User: How does the starting minibinder sit on its target, a bacterial RelE/ParE family toxin from a type II toxin-antitoxin system?

Target: MVQYNMDKENYLIYEGVFFRIEWFYDKAGYSQAFEYFRKASPSQKRKFLMLIKKIGDFGKIFDKTKFRYEGDEIYAFKPQPDRYLCFFKKGQKIIVTNGFCKRTNKLPLAEKTIALENKKIYEHLYEE

Starting design: SAFERAIKLMKMIDAVQKAEDEVEKEIKKGKHKKELKAVLKALNEIEDILQNMLQEELPEAQQ

The two are predicted to dock like this:
Amino acid sequence: MVQYNMDKENYLIYEGVFFRIEWFYDKAGYSQAFEYFRKASPSQKRKFLMLIKKIGDFGKIFDKTKFRYEGDEIYAFKPQPDRYLCFFKKGQKIIVTNGFCKRTNKLPLAEKTIALENKKIYEHLYEE
Amino acid sequence: SAFERAIKLMKMIDAVQKAEDEVEKEIKKGKHKKELKAVLKALNEIEDILQNMLQEELPEAQQ
Repeated sequence: MVQYNMDKENYLIYEGVFFRIEWFYDKAGYSQAFEYFRKASPSQKRKFLMLIKKIGDFGKIFDKTKFRYEGDEIYAFKPQPDRYLCFFKKGQKIIVTNGFCKRTNKLPLAEKTIALENKKIYEHLYEE
Repeated sequence: SAFERAIKLMKMIDAVQKAEDEVEKEIKKGKHKKELKAVLKALNEIEDILQNMLQEELPEAQQ
């Protein structure tokens, strides 16, 4: 069995000038965000990757309809109608925790809770 | 520093988003709906300003 969770190339979405951006994988080697992305349409994949590239290479997007702080140290990439939640890690990294289709104007509490739980798991696994 | 300013901005946005949530809950109850929608609009505008300020700090806050 290949050790996906130990190979940093399996985690990588994009290595930008300002930020390295990665998928979060849990202890079982599962990334909800990657699985959501993999099933997305080609158009939605392109929209997300364009935002990834902008943040990775320029460190910011001045359009809150595209990238926004959602509170509690959670940010969102917003390739409408999809959203991908993430957090910043020291060392110029961004960790993408979960993806979902937005059905309302508000961030669903369940999705923010998932992001916060995954951030806590990440901090226990990789930040010492 | 940019890092310290970013932290303070995040705390300000956290508070504004909490107020927006409470106002939205009150709007669903139906009383004072017109006034509460005006309050929500004002809070959204405040958040927009803070979000723009936060994004200006992000590249430097990570240095």

Model: Its two helices meet around target Tyr69, on a strand. Binder Met10, Ile13 and Leu54 surround that ring, while Gln17, Gln51 and Gln55 hydrogen-bond to the strand's backbone. Acidic binder residues pair with target Lys64, Arg68 and Lys106, and the end of helix 2 covers target Phe18, Phe19 and Phe88. All structures here are modelled, and each effect on binding comes from computation rather than experiment.

User: What does the edit D14G do?

Model: Binder Asp14, in helix 1, rests against target Tyr69 and hydrogen-bonds to it and to the backbone of target Asp72. The glycine variant is a poorer predicted binder, with no reliable pose. Removing the side chain probably costs those bonds and loosens the helix.

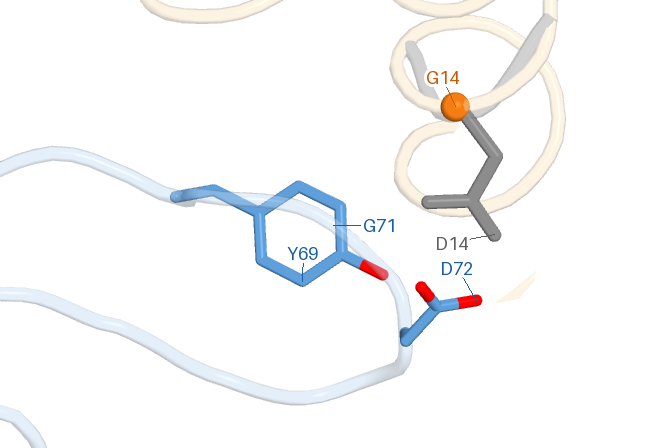
D14G overlaid on the earlier pose, with the old side chain gray, the new residue orange and target Tyr69, Gly71 and Asp72 blue. Throughout, dashed lines are the polar contacts of just the one model drawn; only those that persist from model to model count as bonds in the text.

User: And E24S, further along helix 1?

Model: Binder Glu24 lies against target Lys106, in a loop, and forms a salt bridge with it. Predicted binding is about the same, so Glu24 stays. Serine makes no lasting contact, suggesting that this bridge contributes little, perhaps because binder Asp21 also pairs with that lysine.

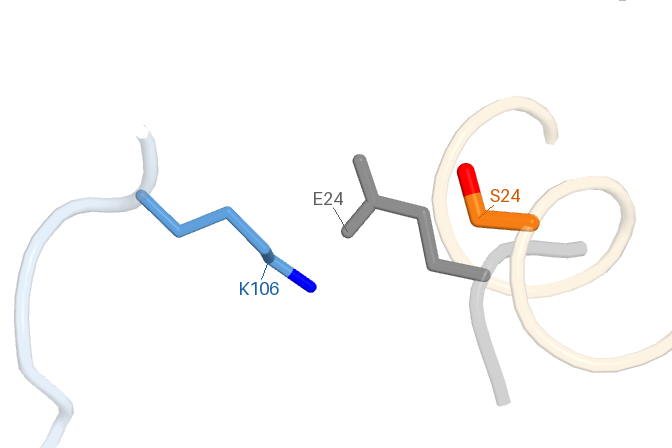
E24S beside target Lys106.

User: What about E56L?

Model: Binder Glu56, in helix 2, has no consistent target partner in the starting design. Leucine makes it a poorer predicted binder. The variant cannot be placed with confidence, and the starting contacts do not explain the loss.

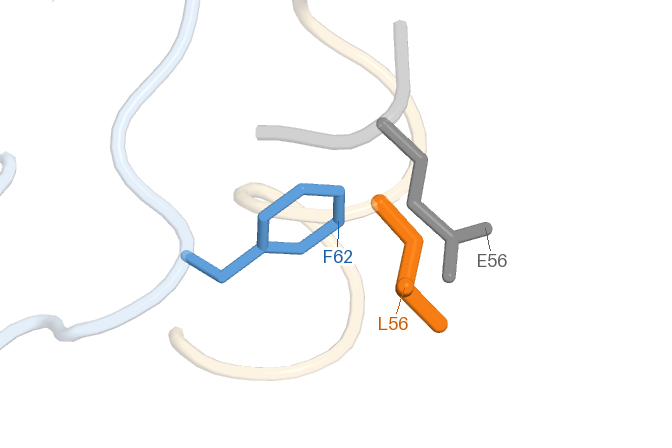
E56L near target Phe62.

User: How does D14E fare?

Model: This step lengthens the acidic binder side chain that meets target Tyr69 and the Asp72 backbone. The result is a far better predicted binder and becomes the working design. Glu14 keeps those hydrogen bonds and also touches target Gly71, though it remains near Asp72's like charge.

Elsewhere, binder Glu20 gains a salt bridge with target Arg68, and binder Glu47 and Gln51 settle against target Lys64. Binder Met10, Gln55 and Pro59 lose contacts with target Tyr75, Phe67 and Lys60, respectively. The extra reach may let both helices seat more favorably.

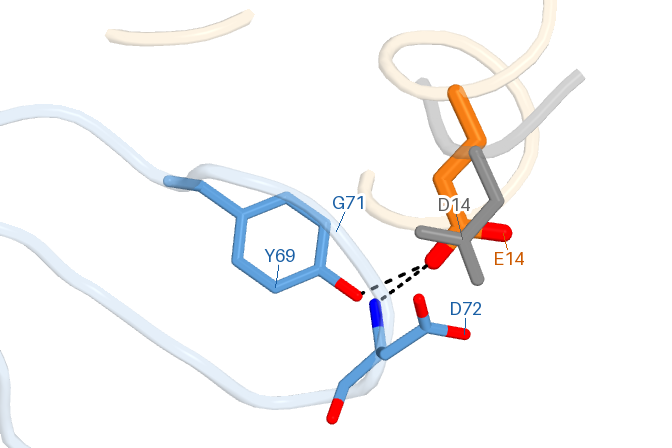
D14E with target Tyr69, Gly71 and Asp72.

User: What happens with D48T?

Model: Binder Asp48, in helix 2, leans on target Lys64 and forms a salt bridge with it. Threonine gives a far poorer predicted binder, lacking a dependable pose. Its short, branched side chain may suit the helix badly while offering nothing in place of the lost contact.

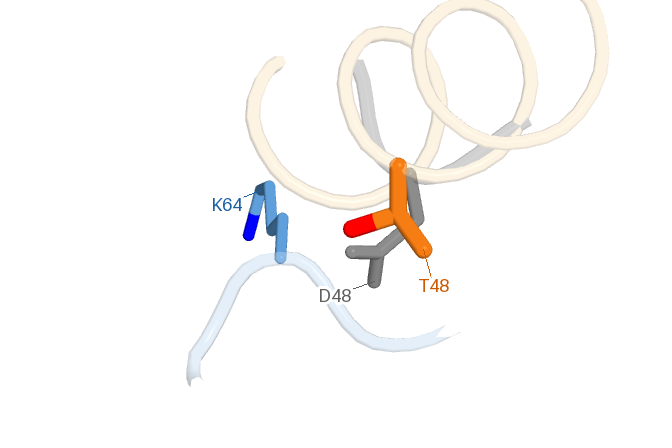
D48T laid onto the earlier pose beside target Lys64.

User: And Q51E, a turn further on?

Model: Binder Gln51 nestles among target Lys64, Arg68 and Tyr69, hydrogen-bonding to the Tyr69 backbone. With glutamate, the design is a far poorer predicted binder, and its placement is uncertain. Glutamate has nearly the same shape but lacks the amide's hydrogen-bond donor, so it probably puts a charge where the backbone needs a neutral partner.

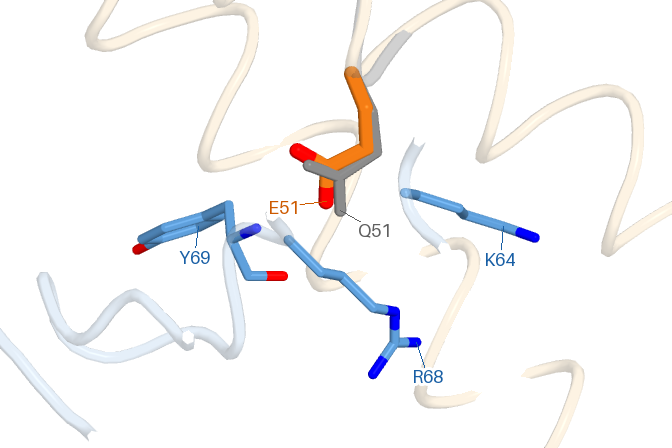
Q51E on the earlier pose, with target Lys64, Arg68 and Tyr69.

User: What does E14Y give?

Model: Binder Glu14 touches target Tyr69 and Gly71, with hydrogen bonds to Tyr69 and the Asp72 backbone. A far poorer predicted binder results, and no trustworthy pose emerges. Taken with glycine and aspartate, this suggests that the site favors a slender hydrogen-bond acceptor with glutamate's reach.

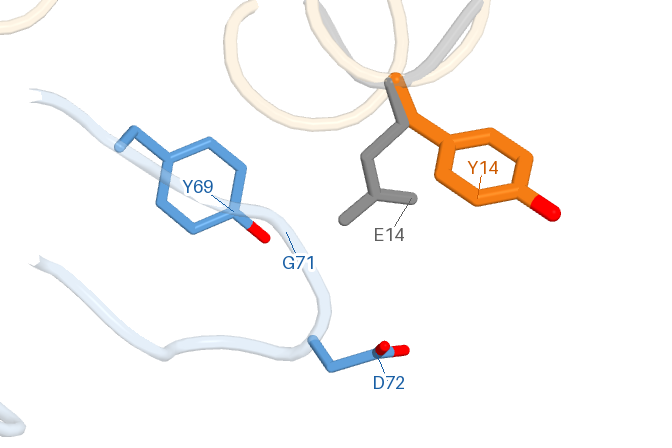
E14Y superimposed on the earlier pose, with target Tyr69, Gly71 and Asp72.

User: How about L54F?

Model: Binder Leu54, in helix 2, sits against target Tyr69 and Tyr75. The phenylalanine version is a much poorer predicted binder, without a convincing pose. Although still hydrophobic, its rigid ring may be too bulky for the space beside those tyrosines.

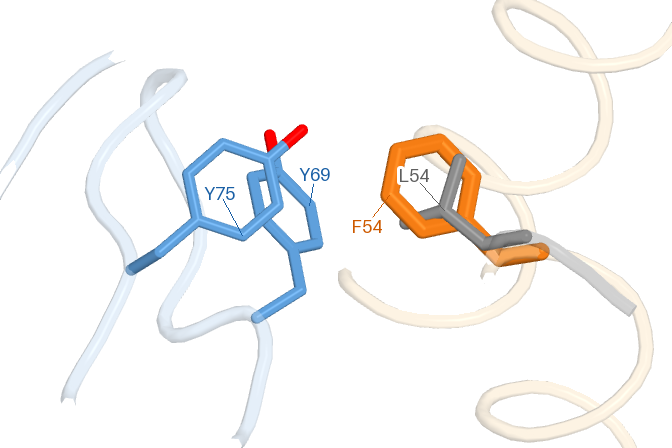
L54F with target Tyr69 and Tyr75.

User: What is the effect of E47M?

Model: Binder Glu47, in helix 2, touches target Lys64 and forms a salt bridge with target Arg68. This step yields a far poorer predicted binder. Its contacts cannot be assigned reliably, but methionine's neutral side chain is probably a weak substitute for an acid between these positive residues.

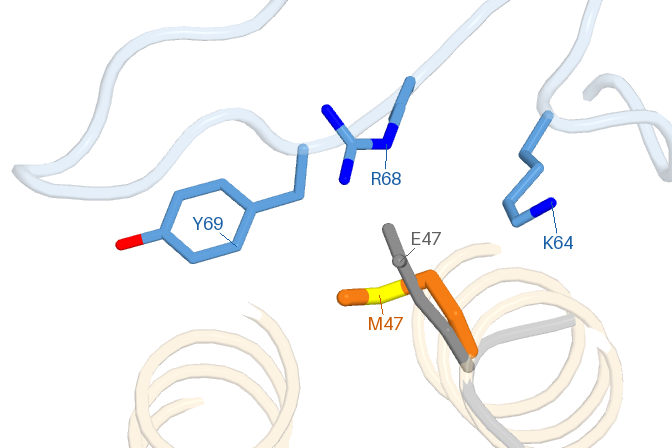
E47M placed on the earlier pose, with target Lys64, Arg68 and Tyr69.

User: And I7K?

Model: Binder Ile7, early in helix 1, makes no sustained contact with the target. Lysine gives a better predicted binder and joins Glu14 in the working design. It has no steady partner in this comparison either, so direct contacts do not explain the gain. A charged residue may simply suit this position better than a greasy one.

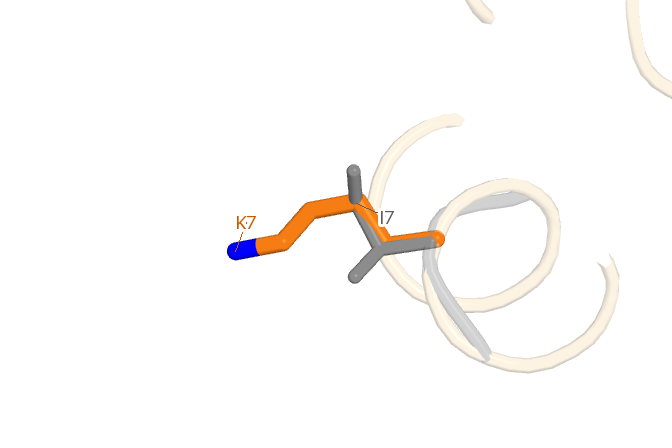
I7K, with no target residue close enough to be drawn.

User: What comes of Q17Y?

Model: Binder Gln17, in helix 1, hydrogen-bonds to the backbone of target Tyr69. The variant is a poorer predicted binder. Tyr17 keeps that bond, adds one to target Arg68, and lies against target Arg68 and Glu70. Accommodating the ring may cost more than these extra contacts return.

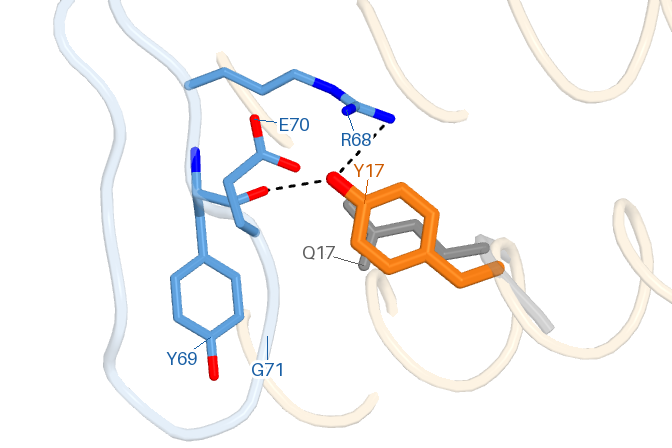
Q17Y with target Arg68, Tyr69, Glu70 and Gly71.

User: What about Q62Y, at the end of helix 2?

Model: Binder Gln62 touches target Phe19 and Phe88, and its backbone hydrogen-bonds to that of target Gln92. Tyrosine makes a better predicted binder, and the edit is carried forward. Binder Tyr62 lies along target Phe88, Lys89 and Lys90, with backbone bonds to both Gly91 and Gln92. Its broad ring probably helps seat the helix end against this loop. The gain comes despite binder Met10, Asn44 and Gln55 losing contacts with target Glu73, Lys64 and Phe62, respectively.

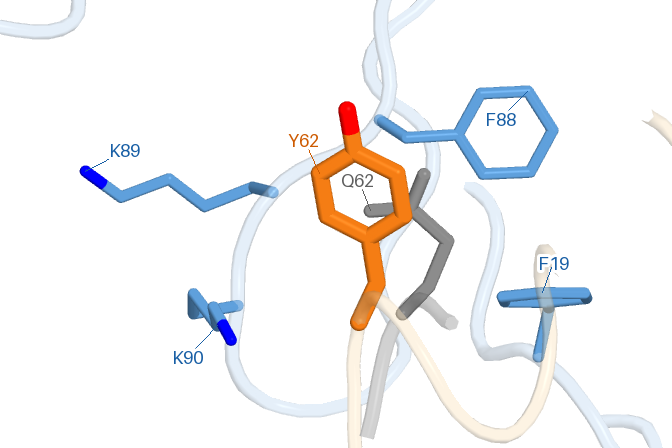
Q62Y with target Phe19, Phe88, Lys89 and Lys90.

User: How does I13L compare?

Model: Binder Ile13, in helix 1, rests on target Tyr69. Predicted binding is essentially unchanged, and isoleucine stays. Leucine meets the same ring, so either hydrophobic shape seems to serve, although binder Glu24 loses its bridge to target Lys106 and binder Pro59 leaves target Gly59.

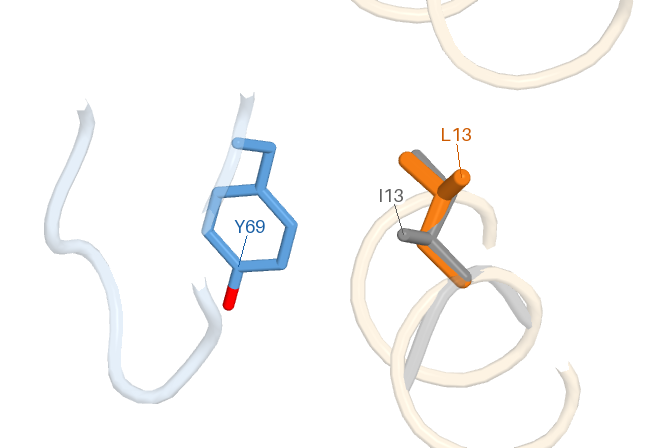
I13L beside target Tyr69.

User: And L58M?

Model: Binder Leu58, in helix 2, covers target Tyr75 and Phe88. The variant is neither a better nor a poorer predicted binder, so Leu58 remains. Methionine reaches the same rings, while binder Gln55 shifts from target Ile61 to Phe62. A flexible nonpolar chain apparently fills this spot about as well.

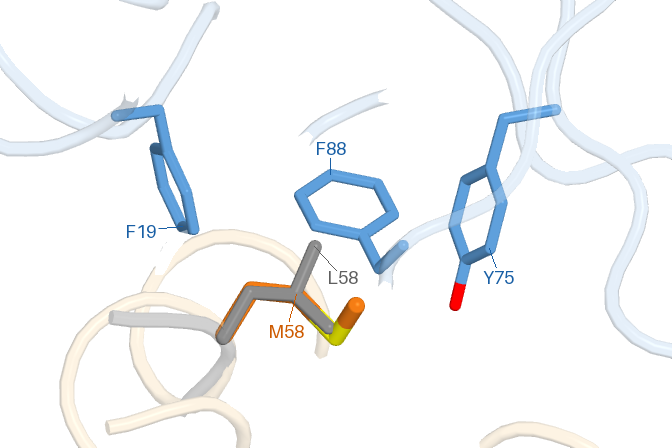
L58M with target Phe19, Tyr75 and Phe88.

User: What does D48W do?

Model: This step replaces the binder aspartate paired with target Lys64. It comes out as a comparable predicted binder and is not kept. Tryptophan spreads across target Asp63, Lys64 and Thr65. That wider contact may compensate for the salt bridge in a way threonine cannot.

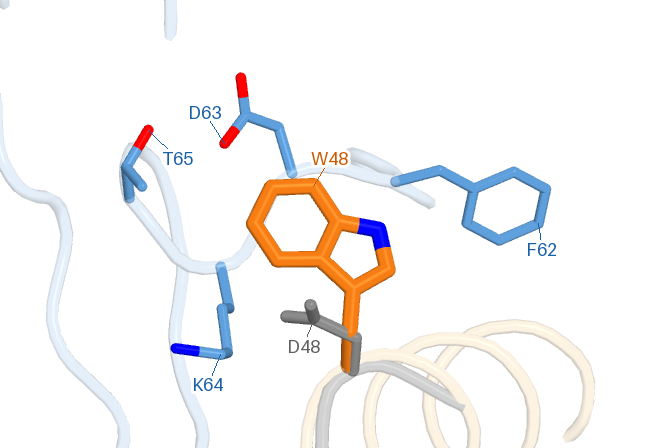
D48W with target Phe62, Asp63, Lys64 and Thr65.

User: How does L54Y turn out?

Model: Binder Leu54 still sits against target Tyr69 and Tyr75 in the working design. Tyrosine there produces a far poorer predicted binder. It touches both rings and even hydrogen-bonds to Tyr75, while binder Gln55 gains contact with target Phe62 and binder Tyr62 loses target Lys90. As with phenylalanine, aromatic bulk probably disturbs the fit.

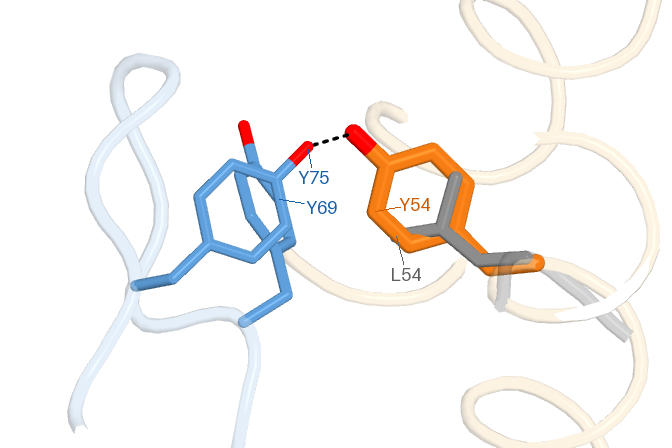
L54Y with target Tyr69 and Tyr75.

User: And A61V?

Model: Binder Ala61, late in helix 2, only grazes target Lys90. Predicted binding holds about level, and alanine stays. Valine also just brushes that lysine, so the position seems peripheral. Elsewhere, binder Asn44 gains a hydrogen bond to target Lys64, and binder Gln55 no longer rests against target Ile61.

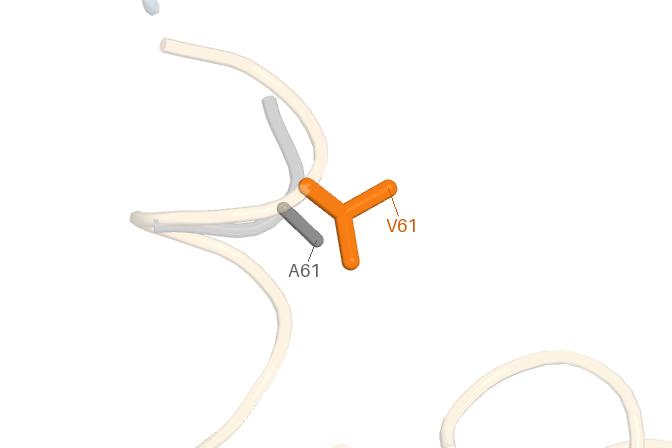
A61V, with no target residue near enough to show.

User: Which design ranks best overall?

Model: The one carrying I7K, D14E and Q62Y: SAFERAKKLMKMIEAVQKAEDEVEKEIKKGKHKKELKAVLKALNEIEDILQNMLQEELPEAYQ

It is a far better predicted binder than the start, with a confidently modelled interface. In this complex, binder Lys7 forms a salt bridge with target Glu73. That could contribute to its benefit, though the pairing is not steady when the edit first appears.

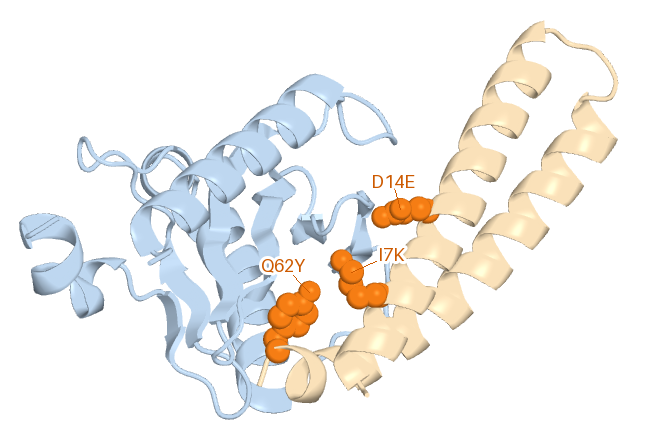
The whole final complex, with the target pale blue, the binder pale orange and side chains that differ from the start as orange spheres.

User: So what does this target want from a binder?

Model: The predictions favor a close nonpolar fit around target Tyr69, Tyr75 and Phe88, supplied by binder Met10, Ile13, Leu54 and Leu58. Positions 13 and 58 accept similar hydrophobic residues, whereas 54 prefers leucine to either aromatic tried. Beside this core, they favor well-matched hydrogen-bonding groups along the target backbone: glutamate at binder position 14 and glutamine at 17 and 51.

Facing target Arg68 and Lys64, an acid is favored at binder position 47, while 48 takes either aspartate's charge or tryptophan's broad surface. Tyrosine at 62 and lysine at 7 improve predicted binding, and positions 24 and 61 tolerate the edits tried.

The predictions argue against glycine or tyrosine at binder position 14, tyrosine at 17, methionine at 47, threonine at 48, an acid at 51, aromatic rings at 54 and leucine at 56. Around target Tyr69, they appear to reward fit more than added contacts.